Student: The target is the bacterial plasmid mobilization relaxosome protein MobC: MRKSEKKKQVIKRDRYLKIRVTEEELEAFKRKFKNSGMRTFSGFVRAMIFEGYIVHFNEEELREIYHLVANISNNISQIILHVSRDDDSFDSDIAEIKEKMAQIWQPLNFFTCKVLQLRH

The starting antibody Fv, numbered sequentially along each chain, is: VH: QVQLVQSGAEVKKPGASVKVSCKASGYTFTDYAINWVRQATGQGLEWMGWMLPEEDVAGYAQKFQGRVTMTRNTSISTAYMELSSLRSEDTAVYYCARTPLFFQPDFGDSTIVWGQGTTVTVSS VL: QSVLTQPPSVSAAPGQKVTISCSGSSSNIKYYNVYWYQQLPGTAPKLLIYSNSFRASGIPDRFSGSKSGTSATLGITGLQTGDEADYYCGTWDFGPLFSLVFGGGTKLTVL

Predicted starting complex, target first:
């Protein structure tokens, strides 16, 4: 019984990329690698380059979106504060509006933190 | 009852560092931001930065970039502000303030609450 | 200096009325809620007005706030000697960073 010949596709990686980093950057790279669950640092770097995206955003368009969101938030707050000042008959509706607004604001706040690149 | 209690007064020499603590109670610490504001004698309020405890992220005023670090320990509901390379101009009262998250509506029950202030004196 | 502009001082006699202006821009006052603080000597700021026009708990109705365009105004009627303090406006600003900004403060003297 002949063993089937298994042609292994050997990928030879004999070229290098060199990147100068600070000690802090190196530790940050190591943390990202550890959290990725990947087996090798080289494999992690290739995945980040080949599968990653460089995200660009227009700062003016983002600012416009946030201004509109702030306007909506302020208008809703003003309506609720005026209605509830003299009358508690809408307390159930107000509680529902607060809950729905939290469902919008919390993810938006999280997204804002991720996009703004606060220390780098 | 919402309350922010800050650490006690500090006297420091130029070039040293100071770390001020701000312990929060009466609310869910991670649902709100903590801002740090200082005030030199006879001067106005000067914003230093904000800290988002849930995300463990801070944003600093450009004036303090490189000298200030804002951190927190969520298990004890405490925020910290550390200012390094102190100068005599850093003599001020340092306040923490609980504020809404970005864009969070203010329904009258989540307004800004100030700590009592921490006096930091920098003198030779 | 300060992102929001306030007059450095105002004065009036007891029983009179004053207004304190706060001028900002489309990156702050136009879109974001304005807060007003009273600061008595040697104390932390105390919230007077939140969400442009609503009085904080325990603040008498002789304090009022309003906002129009890029400007906000604090009104104080029936002035008392105990109103002598520094007054600050504050709001959010969306510049290169989302930040709190304050006016330079207005010293109120009751003569």
């Amino acid at each position: 019984m002949r063993k089937s010949e298994k042609k292994k596709q050997v990928i030879k990686r004999d070229r290098y990329l060199k990147i100068r980093v600070t000690e802090e950057e190196l530790e940050a790279f190591k943390r990202k690698f550890k959290n990725s669950g990947m087996r090798t640092f080289s494999g992690f770097v290739r995945a980040m380059i080949f599968e990653g995206y460089i995200v660009h955003f227009n700062e003016e368009e983002l600012r416009e979106i946030y201004h509109l969101v702030a306007n909506i938030s302020n208008n809703i707050s003003q309506i609720i504060l005026h209605v509830s000042r003299d009358d508690d008959s809408f307390d159930s509706d107000i509680a529902e509006i607060k809950e729905k607004m939290a469902q919008i604001w919390q993810p938006l706040n999280f997204f804002t933190c991720k996009v703004l690149q606060l220390r780098h | 009852q919402v309350q922010l209690v800050q650490s006690g007064a500090e006297v420091k020499k130029p070039g040293a560092s100071v770390k001020v603590s701000c312990k929060a109670s009466g609310y869910t610490f991670t649902d709100y931001a903590i801002n740090w504001v200082r005030q030199a004698t006879g001067q106005g309020l000067e914003w230093m930065g904000w800290m988002l405890p849930e995300e463990d992220v801070a944003g600093y005023a450009q004036k303090f970039q490189g000298r200030v670090t804002m951190t927190r320990n969520t298990s004890i509901s405490t925020a910290y502000m550390e200012l390094s390379s102190l100068r005599s101009e850093d003599t001020a009262v340092y306040y923490c303030a609980r504020t809404p998250l970005f864009f969070q509506p203010d329904f009258g029950d989540s307004t800004i609450v100030w700590g009592q202030g921490t006096t930091v004196t920098v003198s030779s | 200096q300060s992102v929001l502009t306030q007059p450095p001082s105002v004065s009036a006699a007891p029983g009179q009325k004053v207004t304190i202006s706060c001028s900002g821009s489309s990156s702050n006052i136009k879109y974001y809620n304005v807060y007003w603080y009273q600061q008595l000597p040697g104390t932390a700021p105390k919230l007077l007005i939140y969400s442009n026009s609503f009085r904080a708990s325990g603040i008498p109705d002789r304090f009022s706030g309003s906002k129009s365009g890029t400007s906000a105004t604090l009104g104080i009627t029936g002035l008392q000697t105990g109103d002598e303090a520094d007054y600050y406006c504050g709001t959010w600003d969306f510049g290169p960073l989302f930040s709190l900004v304050f006016g330079g403060g207005t010293k109120l003297t009751v003569l």

Tutor: All structures and binding effects here are computed predictions, with no experimental measurements behind them.

Student: What does light-chain S53A do in CDR-L2?

Tutor: Computed binding stays about level, so the starting design remains the baseline. The serine only grazes target Gln78 and the alanine has no lasting contact, which suggests the hydroxyl contributes little.

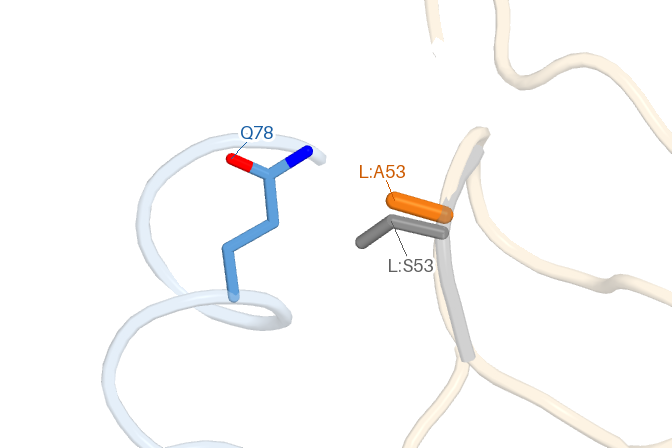
Light-chain S53A beside target Gln78, with the old side chain gray, the new one orange and the target blue. The close-ups each come from a single predicted structure, whose polar contacts are dashed; the description keeps to bonds found in a majority of the models.

Student: And heavy-chain F107W, in CDR-H3?

Tutor: There is little change in computed binding, and the substitution is not kept. Both rings lie against target Ser77, Ile80, Lys98 and Met101, so the larger one finds no additional partner.

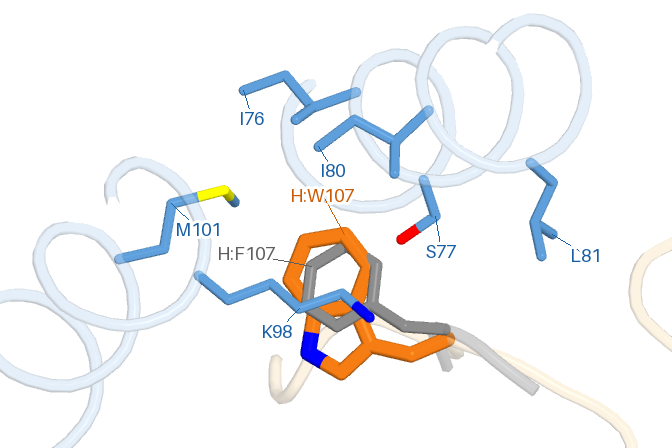
Heavy-chain F107W among target Ser77, Ile80, Lys98 and Met101.

Student: What about light-chain S26L, in CDR-L1?

Tutor: Computed binding holds steady, as does the baseline. Leucine, like serine, only brushes target His67, apparently too distant to bury its hydrophobic side chain.

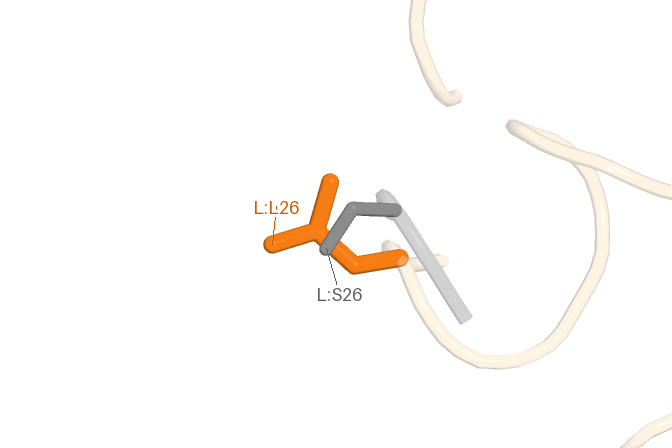
Light-chain S26L, with no target residue near enough to show.

Student: How does heavy-chain F107N fare?

Tutor: It leaves computed binding about the same, so phenylalanine stays. Asparagine gives up the broad packing but rests against target Lys98 and makes a backbone hydrogen bond with it. Another appears between light-chain Gly95 and target Arg119, and these bonds may offset the missing ring.

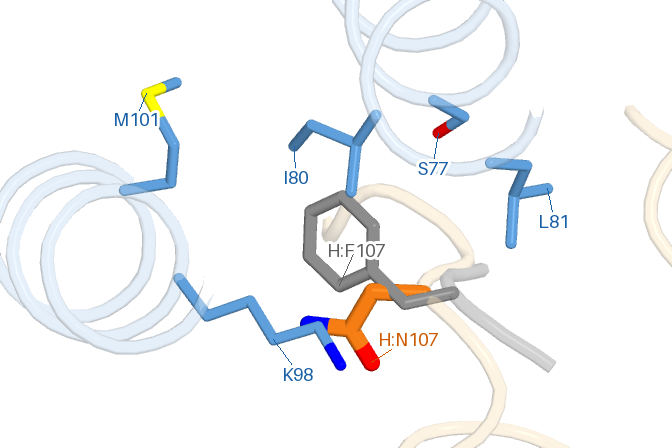
Heavy-chain F107N with target Ser77, Ile80, Lys98 and Met101.

Student: What happens with heavy-chain Q104L, in the same loop?

Tutor: Computed binding goes down, and the baseline keeps glutamine, which lies against target Trp105. The leucine variant cannot be placed reliably on the target. The polar amide may matter, but there are no new contacts to show why.

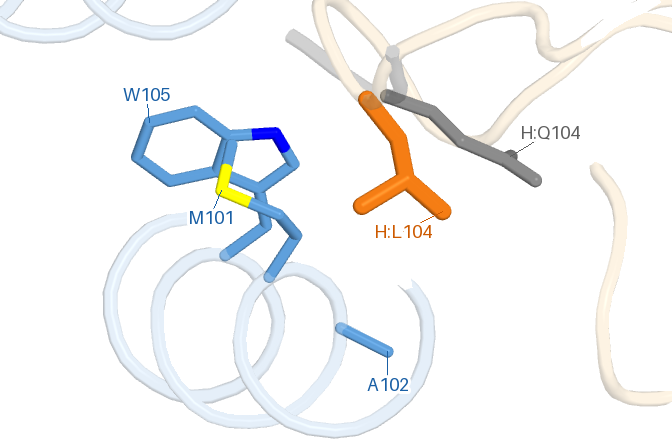
Heavy-chain Q104L near target Met101, Ala102 and Trp105.

Student: And light-chain F94N, in CDR-L3?

Tutor: Computed binding hardly moves, so the baseline stands. Phenylalanine packs against target Arg63 and Tyr66, whereas asparagine contacts and hydrogen-bonds to target His67. Both make a backbone hydrogen bond with target Arg63. It looks like an even trade of aromatic packing for polar contact.

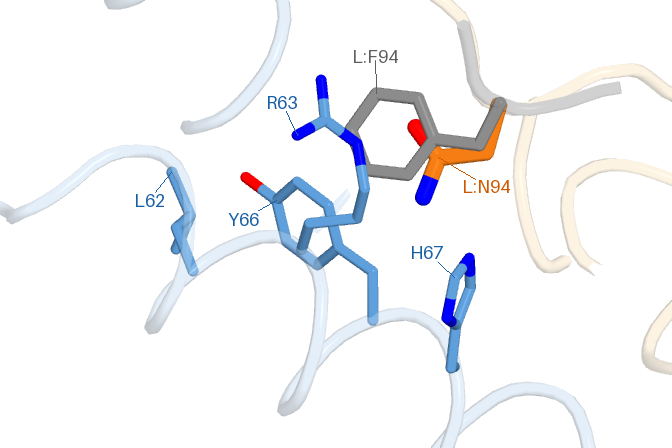
Light-chain F94N beside target Arg63, Tyr66 and His67.

Student: What comes of heavy-chain E55N, in CDR-H2?

Tutor: Computed binding goes up, making this the new baseline. Glutamate hydrogen-bonds to target Asn109, while the shorter, neutral asparagine settles against target Phe110. Heavy-chain Thr30 gains a backbone hydrogen bond with target Gln106, and heavy-chain Glu54 packs against that residue too. Heavy-chain Leu52 shifts from target Cys113 to Asn109, and heavy-chain Phe107 loses target Ser77. The benefit may come from this broader reseating.

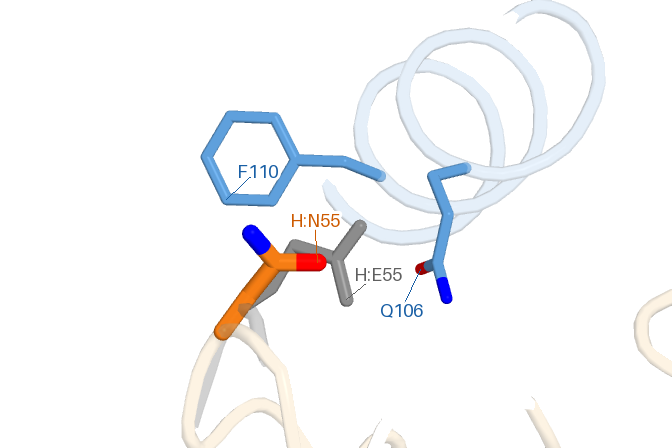
Heavy-chain E55N near target Gln106 and Phe110, with the old binder laid onto the new pose.

Student: What does light-chain S26A do?

Tutor: Computed binding is essentially unchanged, and serine stays. Alanine skims target His67 just as serine and leucine do, so this position seems peripheral.

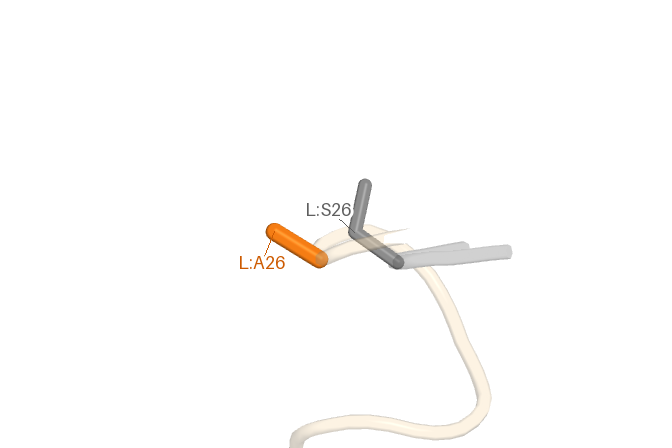
Light-chain S26A, with no target residue within drawing distance.

Student: How about heavy-chain F103G, in CDR-H3?

Tutor: Up goes computed binding, and glycine joins the baseline. Phenylalanine packs against target Tyr66, Val69, Ala70, Trp105 and Leu108, with a backbone hydrogen bond to target Ser73. Glycine only grazes target Ala70, Asn74 and Trp105.

Its neighbors lose some packing too, but heavy-chain Phe102 gains target Tyr66, heavy-chain Phe107 regains target Ser77, and light-chain Tyr31 forms a backbone hydrogen bond with target Asn74. The contacts alone do not explain the gain. Perhaps a small, flexible residue lets the surrounding loops fit the helices better.

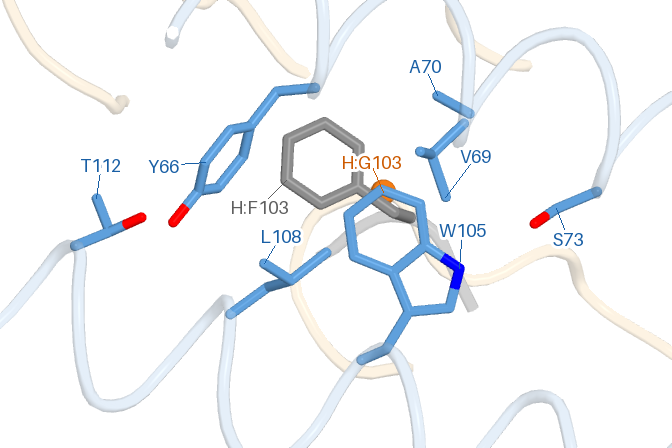
Heavy-chain F103G among target Tyr66, Val69, Ala70, Ser73, Trp105 and Leu108.

Student: What about heavy-chain G103F + D109P, both in CDR-H3?

Tutor: With this pair computed binding goes down, so neither is kept. The restored phenylalanine recovers its old contacts, while the hydrogen bonds from light-chain Tyr31 to target Asn74 and light-chain Tyr32 to target His67 disappear. Neither aspartate nor proline at heavy-chain position 109 contacts the target steadily. The previous trial points to the phenylalanine as a cost, though proline may also constrain the loop.

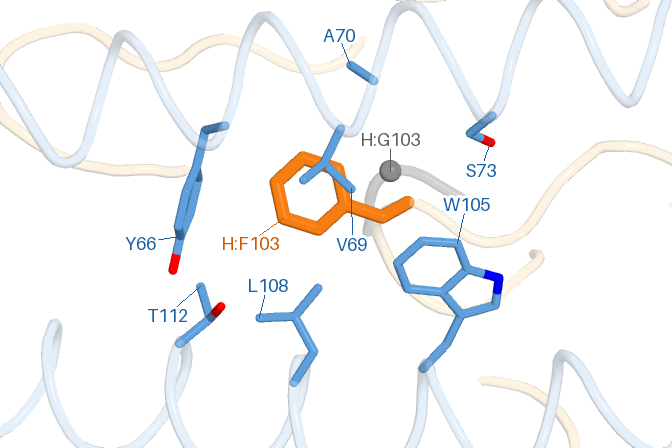
Heavy-chain G103F among target Tyr66, Val69, Ala70, Ser73, Trp105 and Leu108.

Student: And heavy-chain D106R + light-chain F94L, in CDR-H3 and CDR-L3?

Tutor: Computed binding goes down sharply, and the baseline stands. Beforehand, the aspartate just reaches target Leu81, and the phenylalanine lies against target Arg63, Tyr66, His67 and Leu116. The variant has no dependable pose. Charge reversal or loss of the ring could be responsible, and although light-chain F94N is tolerated on an earlier baseline, this trial cannot separate them.

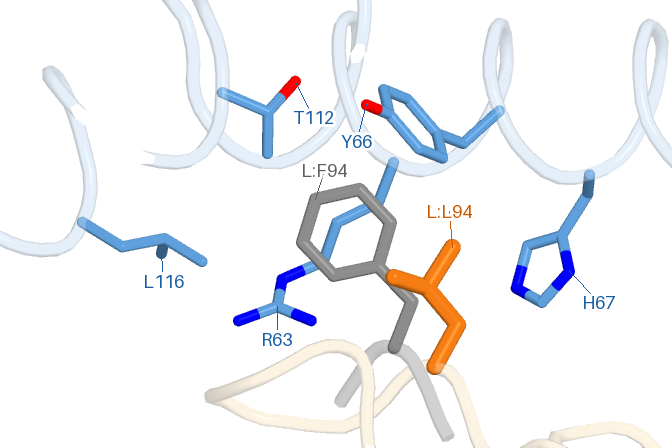
Light-chain F94L with target Arg63, Tyr66, His67 and Leu116.

Student: How does heavy-chain L101S + P105T, within CDR-H3, turn out?

Tutor: Computed binding goes down a long way, and both are dropped. In the baseline, leucine meets target Trp105 and Gln106, and proline meets target Ser73, Ser77 and Met101. The variant's placement is too uncertain to read contacts from. The pair plausibly removes both hydrophobic packing and loop rigidity, but each substitution's share is unknown.

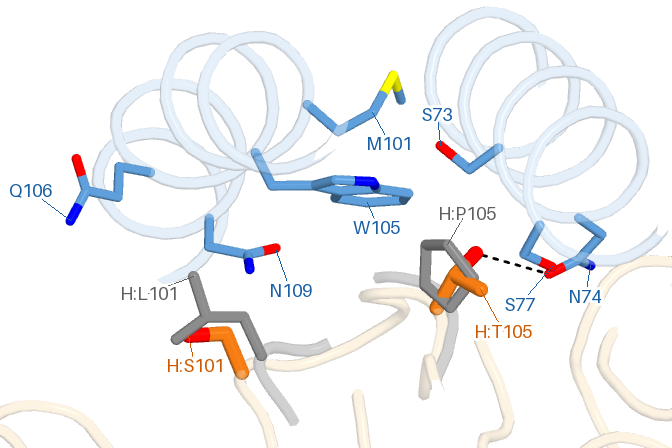
Heavy-chain L101S + P105T near target Ser73, Ser77, Met101, Trp105 and Gln106.

Student: What about heavy-chain W50R + light-chain F98P, in CDR-H2 and CDR-L3?

Tutor: Computed binding goes up by a large margin, and the pair enters the baseline. Tryptophan's packing against target Cys113 gives way to a hydrogen bond from arginine to target Thr112, a residue that proline contacts just as phenylalanine does. Heavy-chain Leu52 picks up target Cys113 and light-chain Leu97 reaches target Gln117, while heavy-chain Phe107 loses target Met101 and light-chain Tyr32 loses its hydrogen bond to target His67. Replacing two bulky rings may ease the fit along this helix, but the credit belongs to the pair.

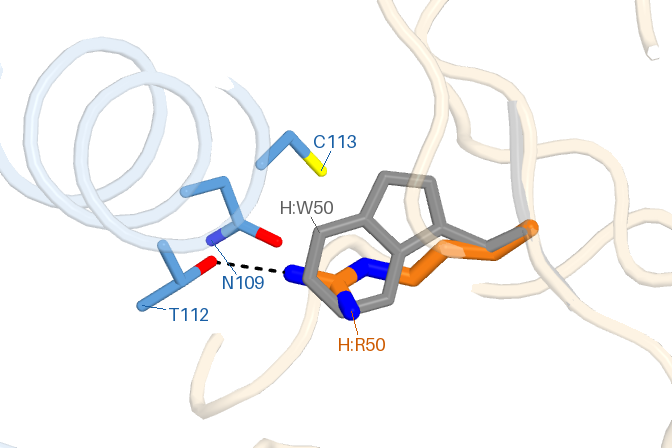
Heavy-chain W50R near target Asn109, Thr112 and Cys113, with the old binder laid onto the new pose.

Student: And heavy-chain L52F, in CDR-H2?

Tutor: Here computed binding goes down, so leucine stays. Both residues lie against target Asn109 and Cys113. Packing appears elsewhere with target Met101 and Lys114, while heavy-chain Glu54 loses target Gln106. The ring may be too bulky, though the contacts give no clear reason.

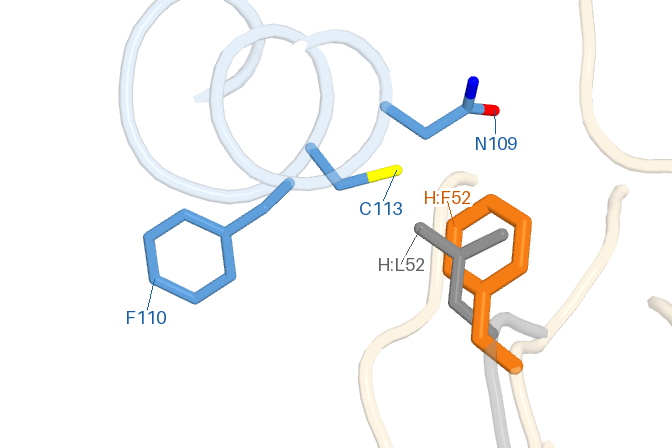
Heavy-chain L52F beside target Asn109, Phe110 and Cys113.

Student: Which design comes out best overall?

Tutor: The one carrying heavy-chain W50R + E55N + F103G and light-chain F98P. Its computed binding is far above that of the start, and its interface is predicted with moderate confidence. Its sequence is: VH: QVQLVQSGAEVKKPGASVKVSCKASGYTFTDYAINWVRQATGQGLEWMGRMLPENDVAGYAQKFQGRVTMTRNTSISTAYMELSSLRSEDTAVYYCARTPLFGQPDFGDSTIVWGQGTTVTVSS VL: QSVLTQPPSVSAAPGQKVTISCSGSSSNIKYYNVYWYQQLPGTAPKLLIYSNSFRASGIPDRFSGSKSGTSATLGITGLQTGDEADYYCGTWDFGPLPSLVFGGGTKLTVL

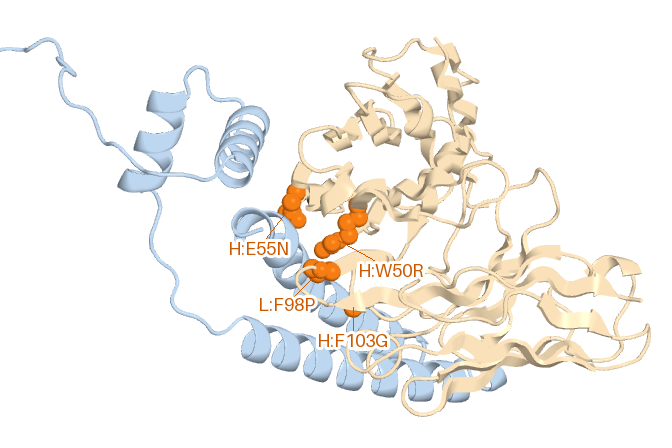
The whole final complex, with the target pale blue, the binder pale orange and the changed side chains as orange spheres.

Student: So what does this target want from a binder?

Tutor: The predictions favor nonpolar packing along its helices, supported by hydrogen bonds. Along target Gln106 to Cys113, they prefer heavy-chain Leu52 to a ring and neutral heavy-chain Asn55 to glutamate, with heavy-chain Arg50 and light-chain Pro98 together at target Thr112.

In CDR-H3, they favor a small heavy-chain Gly103 among residues that do the packing. Heavy-chain Leu101 and Gln104 meet target Trp105, heavy-chain Phe102 meets target Tyr66, and heavy-chain Pro105 meets target Ser73 and Ser77. The light-chain aromatics Tyr31, Tyr32, Tyr50 and Phe54 cover the helix from target His67 to Arg85, though no trial varies them. Light-chain positions 26, 53 and 94 and heavy-chain position 107 tolerate the single substitutions tried, without gain.

The predictions argue against phenylalanine at heavy-chain position 52 or 103 and leucine at heavy-chain position 104. They argue most strongly against the pairs heavy-chain L101S + P105T and heavy-chain D106R + light-chain F94L.